Scientist: The target is a STAS/SEC14 domain-containing protein from Ramlibacter henchirensis.

Target sequence: MSHTPCCLGYAGTVAYTCEIELRPDHVRAAIAGSGTVEEFISMVQWLGARSVTWRSSVLLVDLRGVETVYTFTEQLMIGRAVGVNLRHLRRHAAVVRAERITHVGEKAAQHEGSPLRVFADEKEAAAWLFETD

Starting nanobody, numbered sequentially: QVQLVESGGGLVQPGGSLRLSCAASGFTISSYDIGWYRQAPGKQRELVARFFPGNIKMYADSVKGRFTISGDNAKNTVYLQMNSLKPEDTAVYYCNAQRFDFSTLRIVEEYWGQGTQVTVSS

The two are predicted to dock like this:
């Protein structure tokens, strides 16, 4: 129904950018910049809607370019949005700066049924994404 | 009448650059996902890059870091800046416009241009 642009934070500040790379075995999305929790959640919703049409059900999201430091409450909101919007994916991983790992969003997403895992190292994230069970 | 008109193709040496343009008429590009596909002889058409409303851009792995897609809403035109060109980039490049319906999660409109030839000669 509704379409929410991911960069609608119109106050003259830099909103998030997202660059998506279609790799042979996964999709890689790199998000960078600063924004409100609502703008970040709009990006999550966008990824959820659009990834339904992608050939790959494996997604890596590189968040190391995100400058905004979210509160615990905001991390819970993001994690729930991830869980609701991305649970159709077989696996998805987020890569964050090591000093920012809290696992709050990861646990919130898992409670919503999404198999999100959070890493500080992209190679570790990729290794987990491609594990066979 | 909806039209997508590509321009900017040509012959270039490896390592060179070209800028492709896709001029749209009959709709505004700000409401559509505008992308570039390419098809080399004997190969399937493949996505090169797509520009989405907002700050979202998508690239094939083979062109990431070398190609840049951008839009100019005032000119209703989408551009593909192609740098560090390789012989493997030789193809007919097609502009494509799609409208994605977020309520049904389906592409509900799609338009194609006629294509422009890019040849990278070693």
């Amino acid at each position: 129904m509704s379409h929410t642009p991911c960069c609608l934070g119109y106050a003259g500040t830099v909103a998030y950018t997202c660059e998506i790379e279609l790799r042979p075995d996964h999709v890689r999305a790199a998000i960078a910049g600063s924004g409100t929790v609502e703008e970040f959640i709009s990006m999550v919703q966008w990824l959820g809607a659009r990834s339904v049409t992608w050939r790959s059900s494996v997604l890596l999201v590189d968040l190391r370019g995100v400058e905004t430091v979210y509160t615990f409450t905001e991390q819970l909101m993001i994690g729930r949005a991830v869980g609701v919007n991305l649970r159709h994916l077989r696996r998805h991983a987020a890569v964050v700066r090591a000093e920012r790992i809290t696992h709050v969003g990861e646990k919130a997403a898992q409670h919503e049924g999404s198999p999100l895992r959070v890493f500080a190292d992209e190679k570790e994230a990729a290794a987990w994404l491609f594990e066979t069970d | 009448q909806v039209q997508l008109v590509e321009s900017g193709g040509g012959l270039v040496q490896p390592g060179g650059s070209l800028r492709l343009s896709c001029a749209a008429s009959g709709f505004t590009i700000s409401s559509y996902d505008i992308g570039w596909y390419r098809q080399a002889p004997g190969k399937q058409r493949e996505l090169v890059a797509r520009f989405f409303p907002g700050n979202i851009k998508m690239y094939a792995d083979s062109v990431k870091g070398r190609f840049t897609i951008s839009g100019d809403n005032a000119k209703n035109t989408v551009y593909l800046q192609m740098n560090s060109l390789k012989p493997e980039d030789t193809a007919v490049y097609y502009c494509n416009a799609q409208r994605f319906d977020f309520s049904t999660l389906r592409i509900v409109e799609e338009y194609w241009g006629q294509g422009t030839q890019v040849t990278v000669s070693s």

All structures and outcomes here are computed, and none has been tested experimentally.

Does Asn55Tyr, in the binder's CDR2, reduce binding?

Colleague: Yes, predicted binding drops sharply. Asn55 makes a backbone hydrogen bond with target Cys18, while the mutant has no reliable pose. Tyrosine has the same backbone, so its bulky ring is the likely problem.

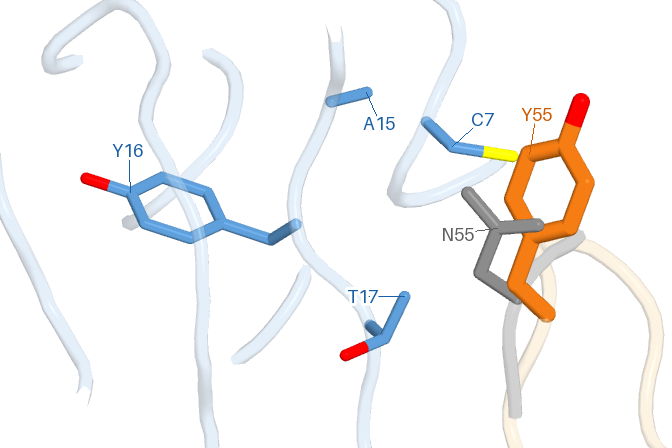
Asn55Tyr overlaid on the baseline pose near target Cys7, Tyr16 and Thr17, with the old side chain gray, the new orange and target residues blue. These views use one predicted model apiece and draw its polar contacts as dashes; a bond that most other predictions lack is treated as absent in the text.

Scientist: Do Pro53Ala in CDR2 and Gln98Glu in CDR3 leave the target bound more firmly?

Colleague: No, much less firmly, as modelled. Pro53 has no stable contact and Gln98 only grazes target Arg50, which hardly explains why the mutant finds no convincing pose. Neither change can be blamed individually.

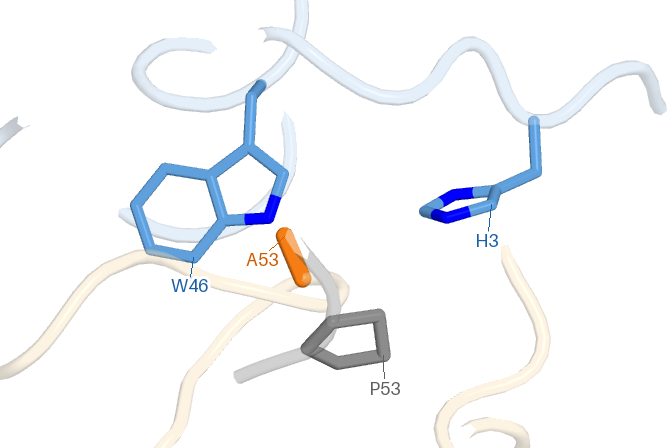
Pro53Ala overlaid on the baseline pose near target His3 and Trp46.

Scientist: Which way does affinity move with Phe52Gln, Met58Gln and Leu105His?

Colleague: Steeply downward in the prediction, with no dependable pose. Phe52 rests on the target's helical Trp46 and Arg50, Met58 on its Ile20, Leu22 and Trp54, and CDR3's Leu105 on its Ala49. Making all three polar probably sacrifices hydrophobic packing.

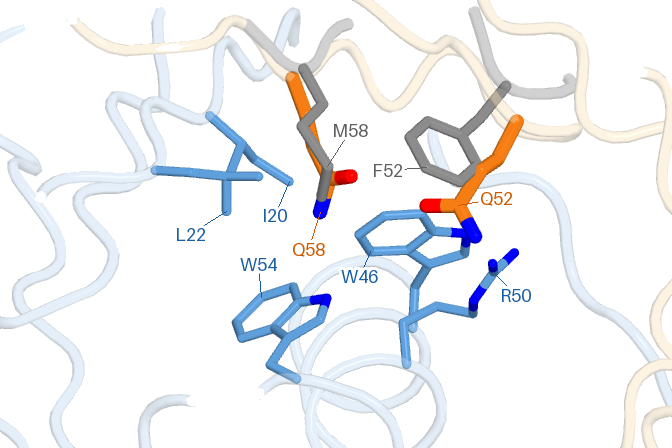
Met58Gln and Phe52Gln overlaid on the baseline pose near target Ile20, Leu22, Trp46, Arg50 and Trp54.

Scientist: Is the effect of Tyr59Trp, in CDR2, positive, negative or null?

Colleague: Positive for predicted affinity, so this becomes the baseline. Either residue makes backbone hydrogen bonds with Ile20 and Leu22 on a target strand. Binder Lys64 switches its salt bridge from target Glu19 to Glu21, but also approaches target Arg23 and Arg28, so the contacts give no clear explanation.

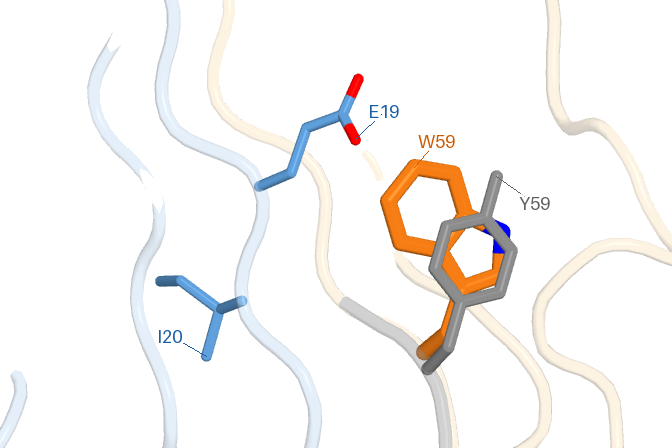
Tyr59Trp beside target Glu19 and Ile20.

Scientist: True or false: Gly54Pro with Lys57His, both in CDR2, costs some binding.

Colleague: False; predicted binding improves, and both are carried forward. His57 keeps the backbone bonds to target Cys18 and Ile20 and adds packing against Glu19. Position 54 still just brushes target Cys6, while binder Asn55 gains a hydrogen bond to the target's Tyr16 backbone. Proline may stiffen the loop helpfully, but the changes aren't separated.

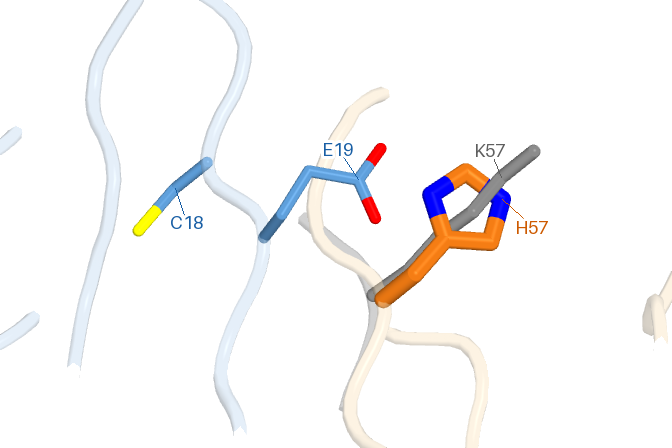
Lys57His beside target Cys18 and Glu19.

Scientist: Do Phe52Asn and Asn55Asp reduce binding?

Colleague: Yes, severely in the prediction, and no credible pose remains. Asn52 lacks the ring that covers target Trp46 and Arg50. Aspartate lacks the amide that can donate a hydrogen bond to the target's Tyr16 backbone. Either could be responsible.

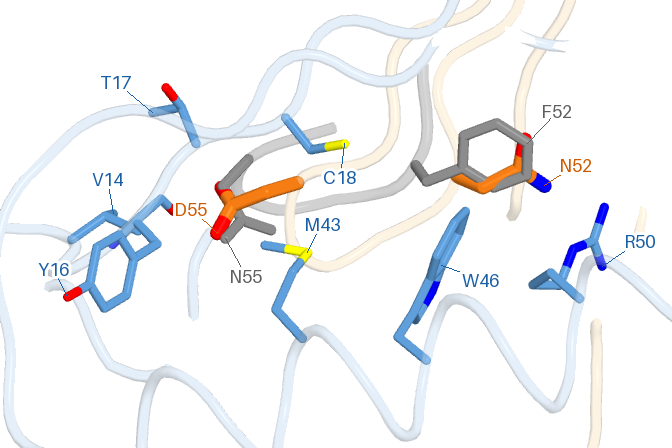
Asn55Asp and Phe52Asn overlaid on the baseline pose near target Tyr16, Cys18, Trp46 and Arg50.

Scientist: Does His57Arg leave the target held more firmly?

Colleague: No, about as firmly, by prediction, so the baseline stands. Arginine loses the packing on target Glu19 but retains the backbone bonds to Cys18 and Ile20, suggesting those matter more.

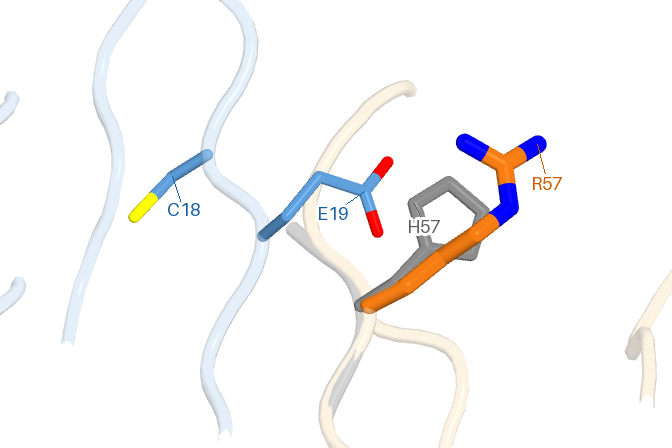
His57Arg beside target Cys18 and Glu19.

Scientist: Where does affinity go with Phe52Tyr?

Colleague: Predicted affinity stays put, and we keep phenylalanine. Tyrosine preserves the packing on target Trp46 and Arg50 and adds a hydrogen bond to that arginine. An extra bond can merely replace one to water, which may be why it earns nothing.

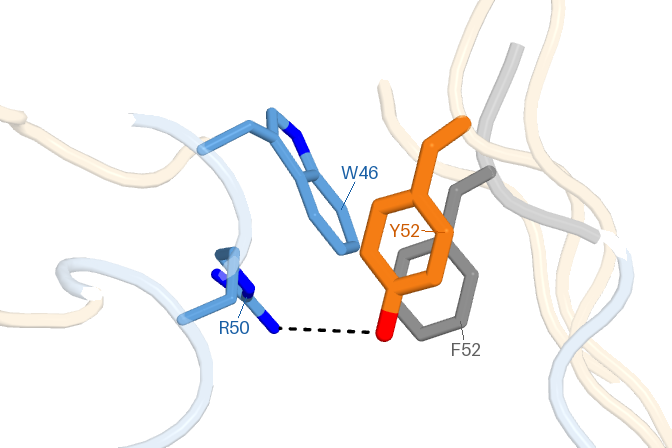
Phe52Tyr beside target Trp46 and Arg50.

Scientist: Are Phe51Ile and Phe52Trp positive, negative or null?

Colleague: Strongly negative for computed affinity. Position 51 makes no lasting contact either way. Trp52 still meets target Trp46, but both it and binder Phe102 lose target Arg50. The larger ring may fit poorly, though Ile51 could also disturb the loop.

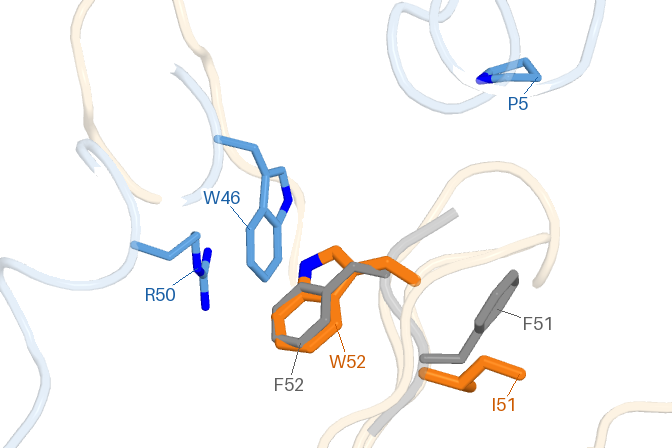
Phe52Trp and Phe51Ile near target Pro5, Trp46 and Arg50.

Scientist: True or false: combining Pro53Ala, His57Arg and Trp59Tyr costs binding.

Colleague: False; binding is predicted to rise, making this the baseline. Where Pro53 had no steady partner, Ala53 nestles against Leu8 and Tyr10 in the target's N-terminal loop. Binder Phe52, Pro54 and Asn55 gain contacts with that loop too. Positions 57 and 59 keep their backbone bonds but lose packing on target Glu19. Ala53 is a plausible contributor, although it isn't isolated and fared badly alongside Gln98Glu.

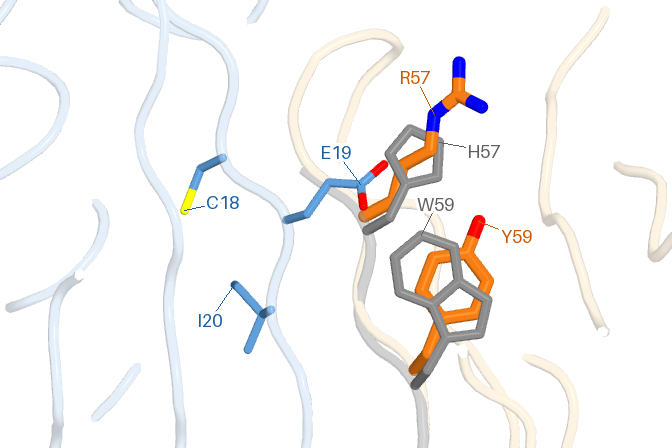
His57Arg and Trp59Tyr beside target Cys18, Glu19 and Ile20.

Scientist: Do Tyr32Val in CDR1, Phe52Leu and Phe102Gln in CDR3 reduce binding?

Colleague: Yes, greatly, as modelled. Phe102 lies against target His3, Thr4, Pro5, Trp46 and Ala49, whereas glutamine only skims the helix. Leu52 keeps target Trp46 but trades packing on Arg50 for a backbone hydrogen bond. Position 32 has no steady contact in either form. Lost aromatic packing is the likeliest explanation.

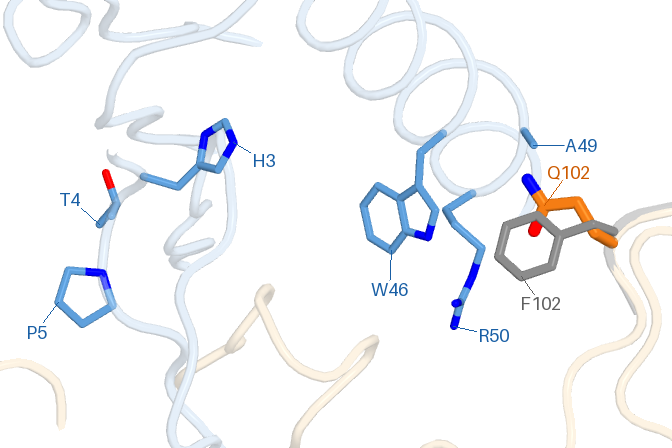
Phe102Gln near target His3, Thr4, Pro5, Trp46, Ala49 and Arg50.

Scientist: Does Asn55Phe leave the target bound more firmly?

Colleague: No, far less firmly in the prediction. Asn55 now hydrogen-bonds to the backbones of target Cys7, Gly9 and Tyr16. Phenylalanine can't do that, though it keeps the Val14 packing and Cys18 backbone bond. Together with the tyrosine result, this suggests the site suits a small amide.

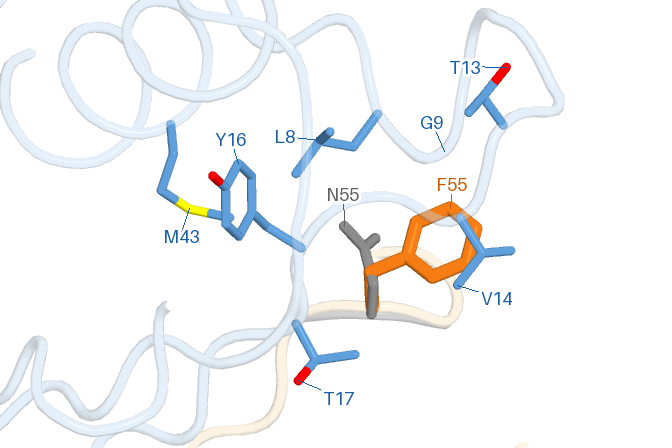
Asn55Phe near target Gly9, Val14, Tyr16 and Thr17.

Scientist: Which way does Ser103Arg, in CDR3, move affinity?

Colleague: Essentially nowhere, by prediction, so serine stays. Ser103 touches target Ser2, while arginine finds no steady partner. Some binder contacts with target Leu8 and Tyr10 also vanish, so they seem individually dispensable.

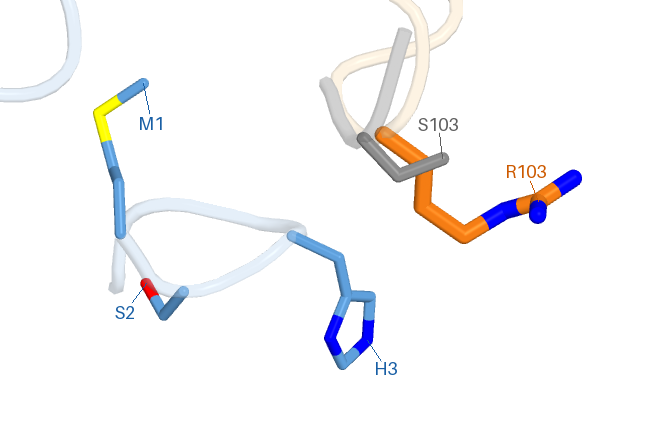
Ser103Arg near target Met1, Ser2 and His3.

Scientist: Is the effect of Ile29Val in CDR1 plus Phe52Val positive, negative or null?

Colleague: Heavily negative for predicted binding. Position 29 loses its faint contact with target Tyr10. Val52 still reaches target Trp46 and Arg50, but the pose shifts, perhaps because valine fills less space than a ring. The two effects can't be untangled.

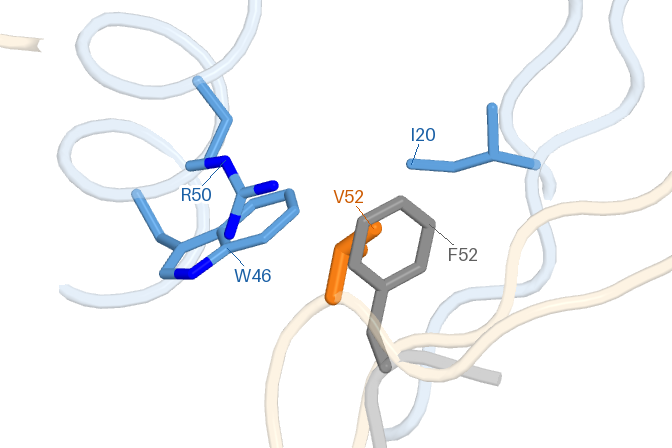
Phe52Val near target Ile20, Trp46 and Arg50.

Scientist: True or false: Phe51Tyr, Phe100Trp and Ile107Gln cost binding.

Colleague: True; much of the predicted binding is lost. In CDR3, Trp100 keeps phenylalanine's contacts with target Ala49, Arg50 and Thr53, but Gln107 gives up isoleucine's packing on Thr53. Position 51 stops grazing target Tyr10, and binder Phe52 loses target Arg50. Packing along the helix may suffer, but no single change is established as the cause.

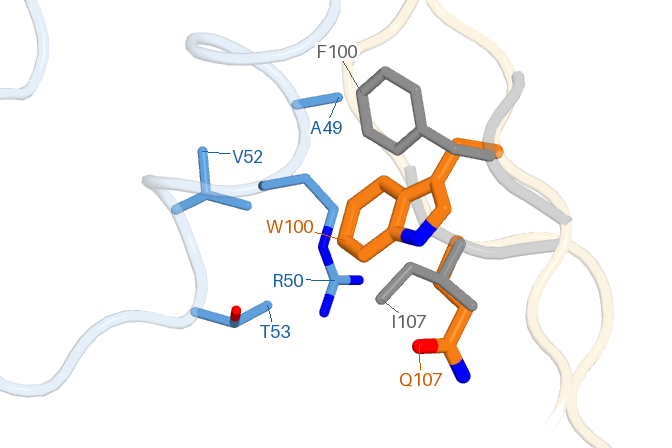
Phe100Trp and Ile107Gln near target Ala49, Arg50, Val52 and Thr53, with the baseline binder overlaid on the mutant's pose.

Scientist: Does Arg57Phe reduce binding?

Colleague: Yes, predicted binding falls, though more moderately. The backbone bonds to target Cys18 and Ile20 survive, while some CDR2 contacts with its N-terminal loop disappear. Lysine, histidine and arginine are all accommodated, so a polar side chain may suit this spot near target Glu19.

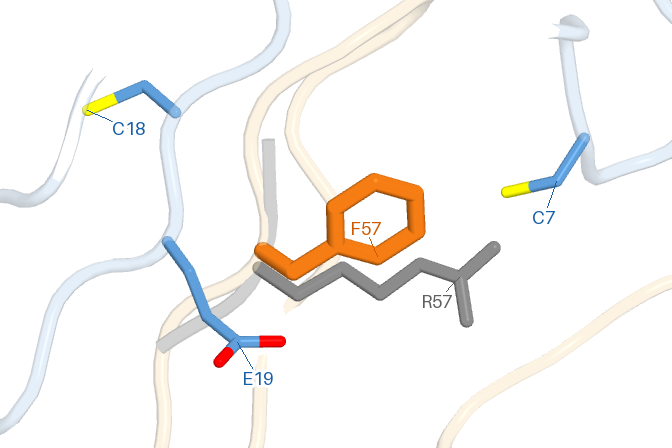
Arg57Phe near target Cys7, Cys18 and Glu19.

Scientist: Does Phe100Asp leave the target held more firmly?

Colleague: No, far less firmly, as computed, with no trustworthy pose. Phe100 covers target Ala49, Arg50 and Thr53. Aspartate could in principle pair with the arginine, but apparently cannot replace that broad nonpolar contact.

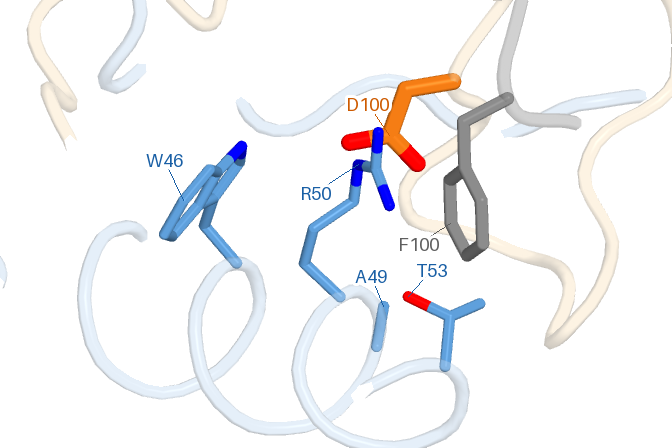
Phe100Asp overlaid on the baseline pose near target Trp46, Ala49, Arg50 and Thr53.

Scientist: Which design comes out best?

Colleague: The one carrying Pro53Ala, Gly54Pro and Lys57Arg relative to the start. It is predicted to bind far better, with a confidently modelled interface.

Its sequence: QVQLVESGGGLVQPGGSLRLSCAASGFTISSYDIGWYRQAPGKQRELVARFFAPNIRMYADSVKGRFTISGDNAKNTVYLQMNSLKPEDTAVYYCNAQRFDFSTLRIVEEYWGQGTQVTVSS

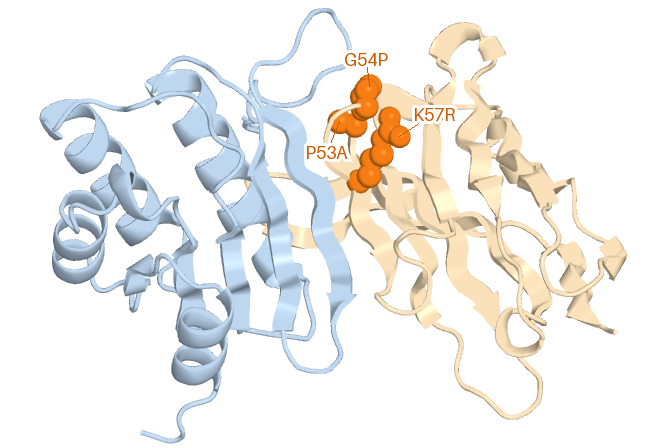
The final complex, with the target pale blue, the binder pale orange and side chains differing from the start as orange spheres.

Scientist: So what does this target want from a binder?

Colleague: The predictions favor a CDR2 that pairs backbone to backbone with target Cys18, Ile20 and Leu22, through binder positions 55, 57 and 59. They favor asparagine at 55, a polar residue such as arginine or histidine at 57, and tyrosine or tryptophan at 59. Ala53 and Pro54 fit against the target's N-terminal loop, though neither is assessed alone.

Against the target's helix around Trp46 and Arg50, they favor phenylalanine or tyrosine at binder position 52 and phenylalanine at 100. The best design also keeps a salt bridge from binder Asp33 to target Arg50, and nonpolar binder residues Ile56, Met58, Phe102, Leu105 and Ile107.

The predictions argue against aromatic rings at 55, phenylalanine at 57 and aspartate at 100. Other substitutions at 52, and polar ones at 58, 102, 105 or 107, also look risky, although that evidence comes only from combined changes.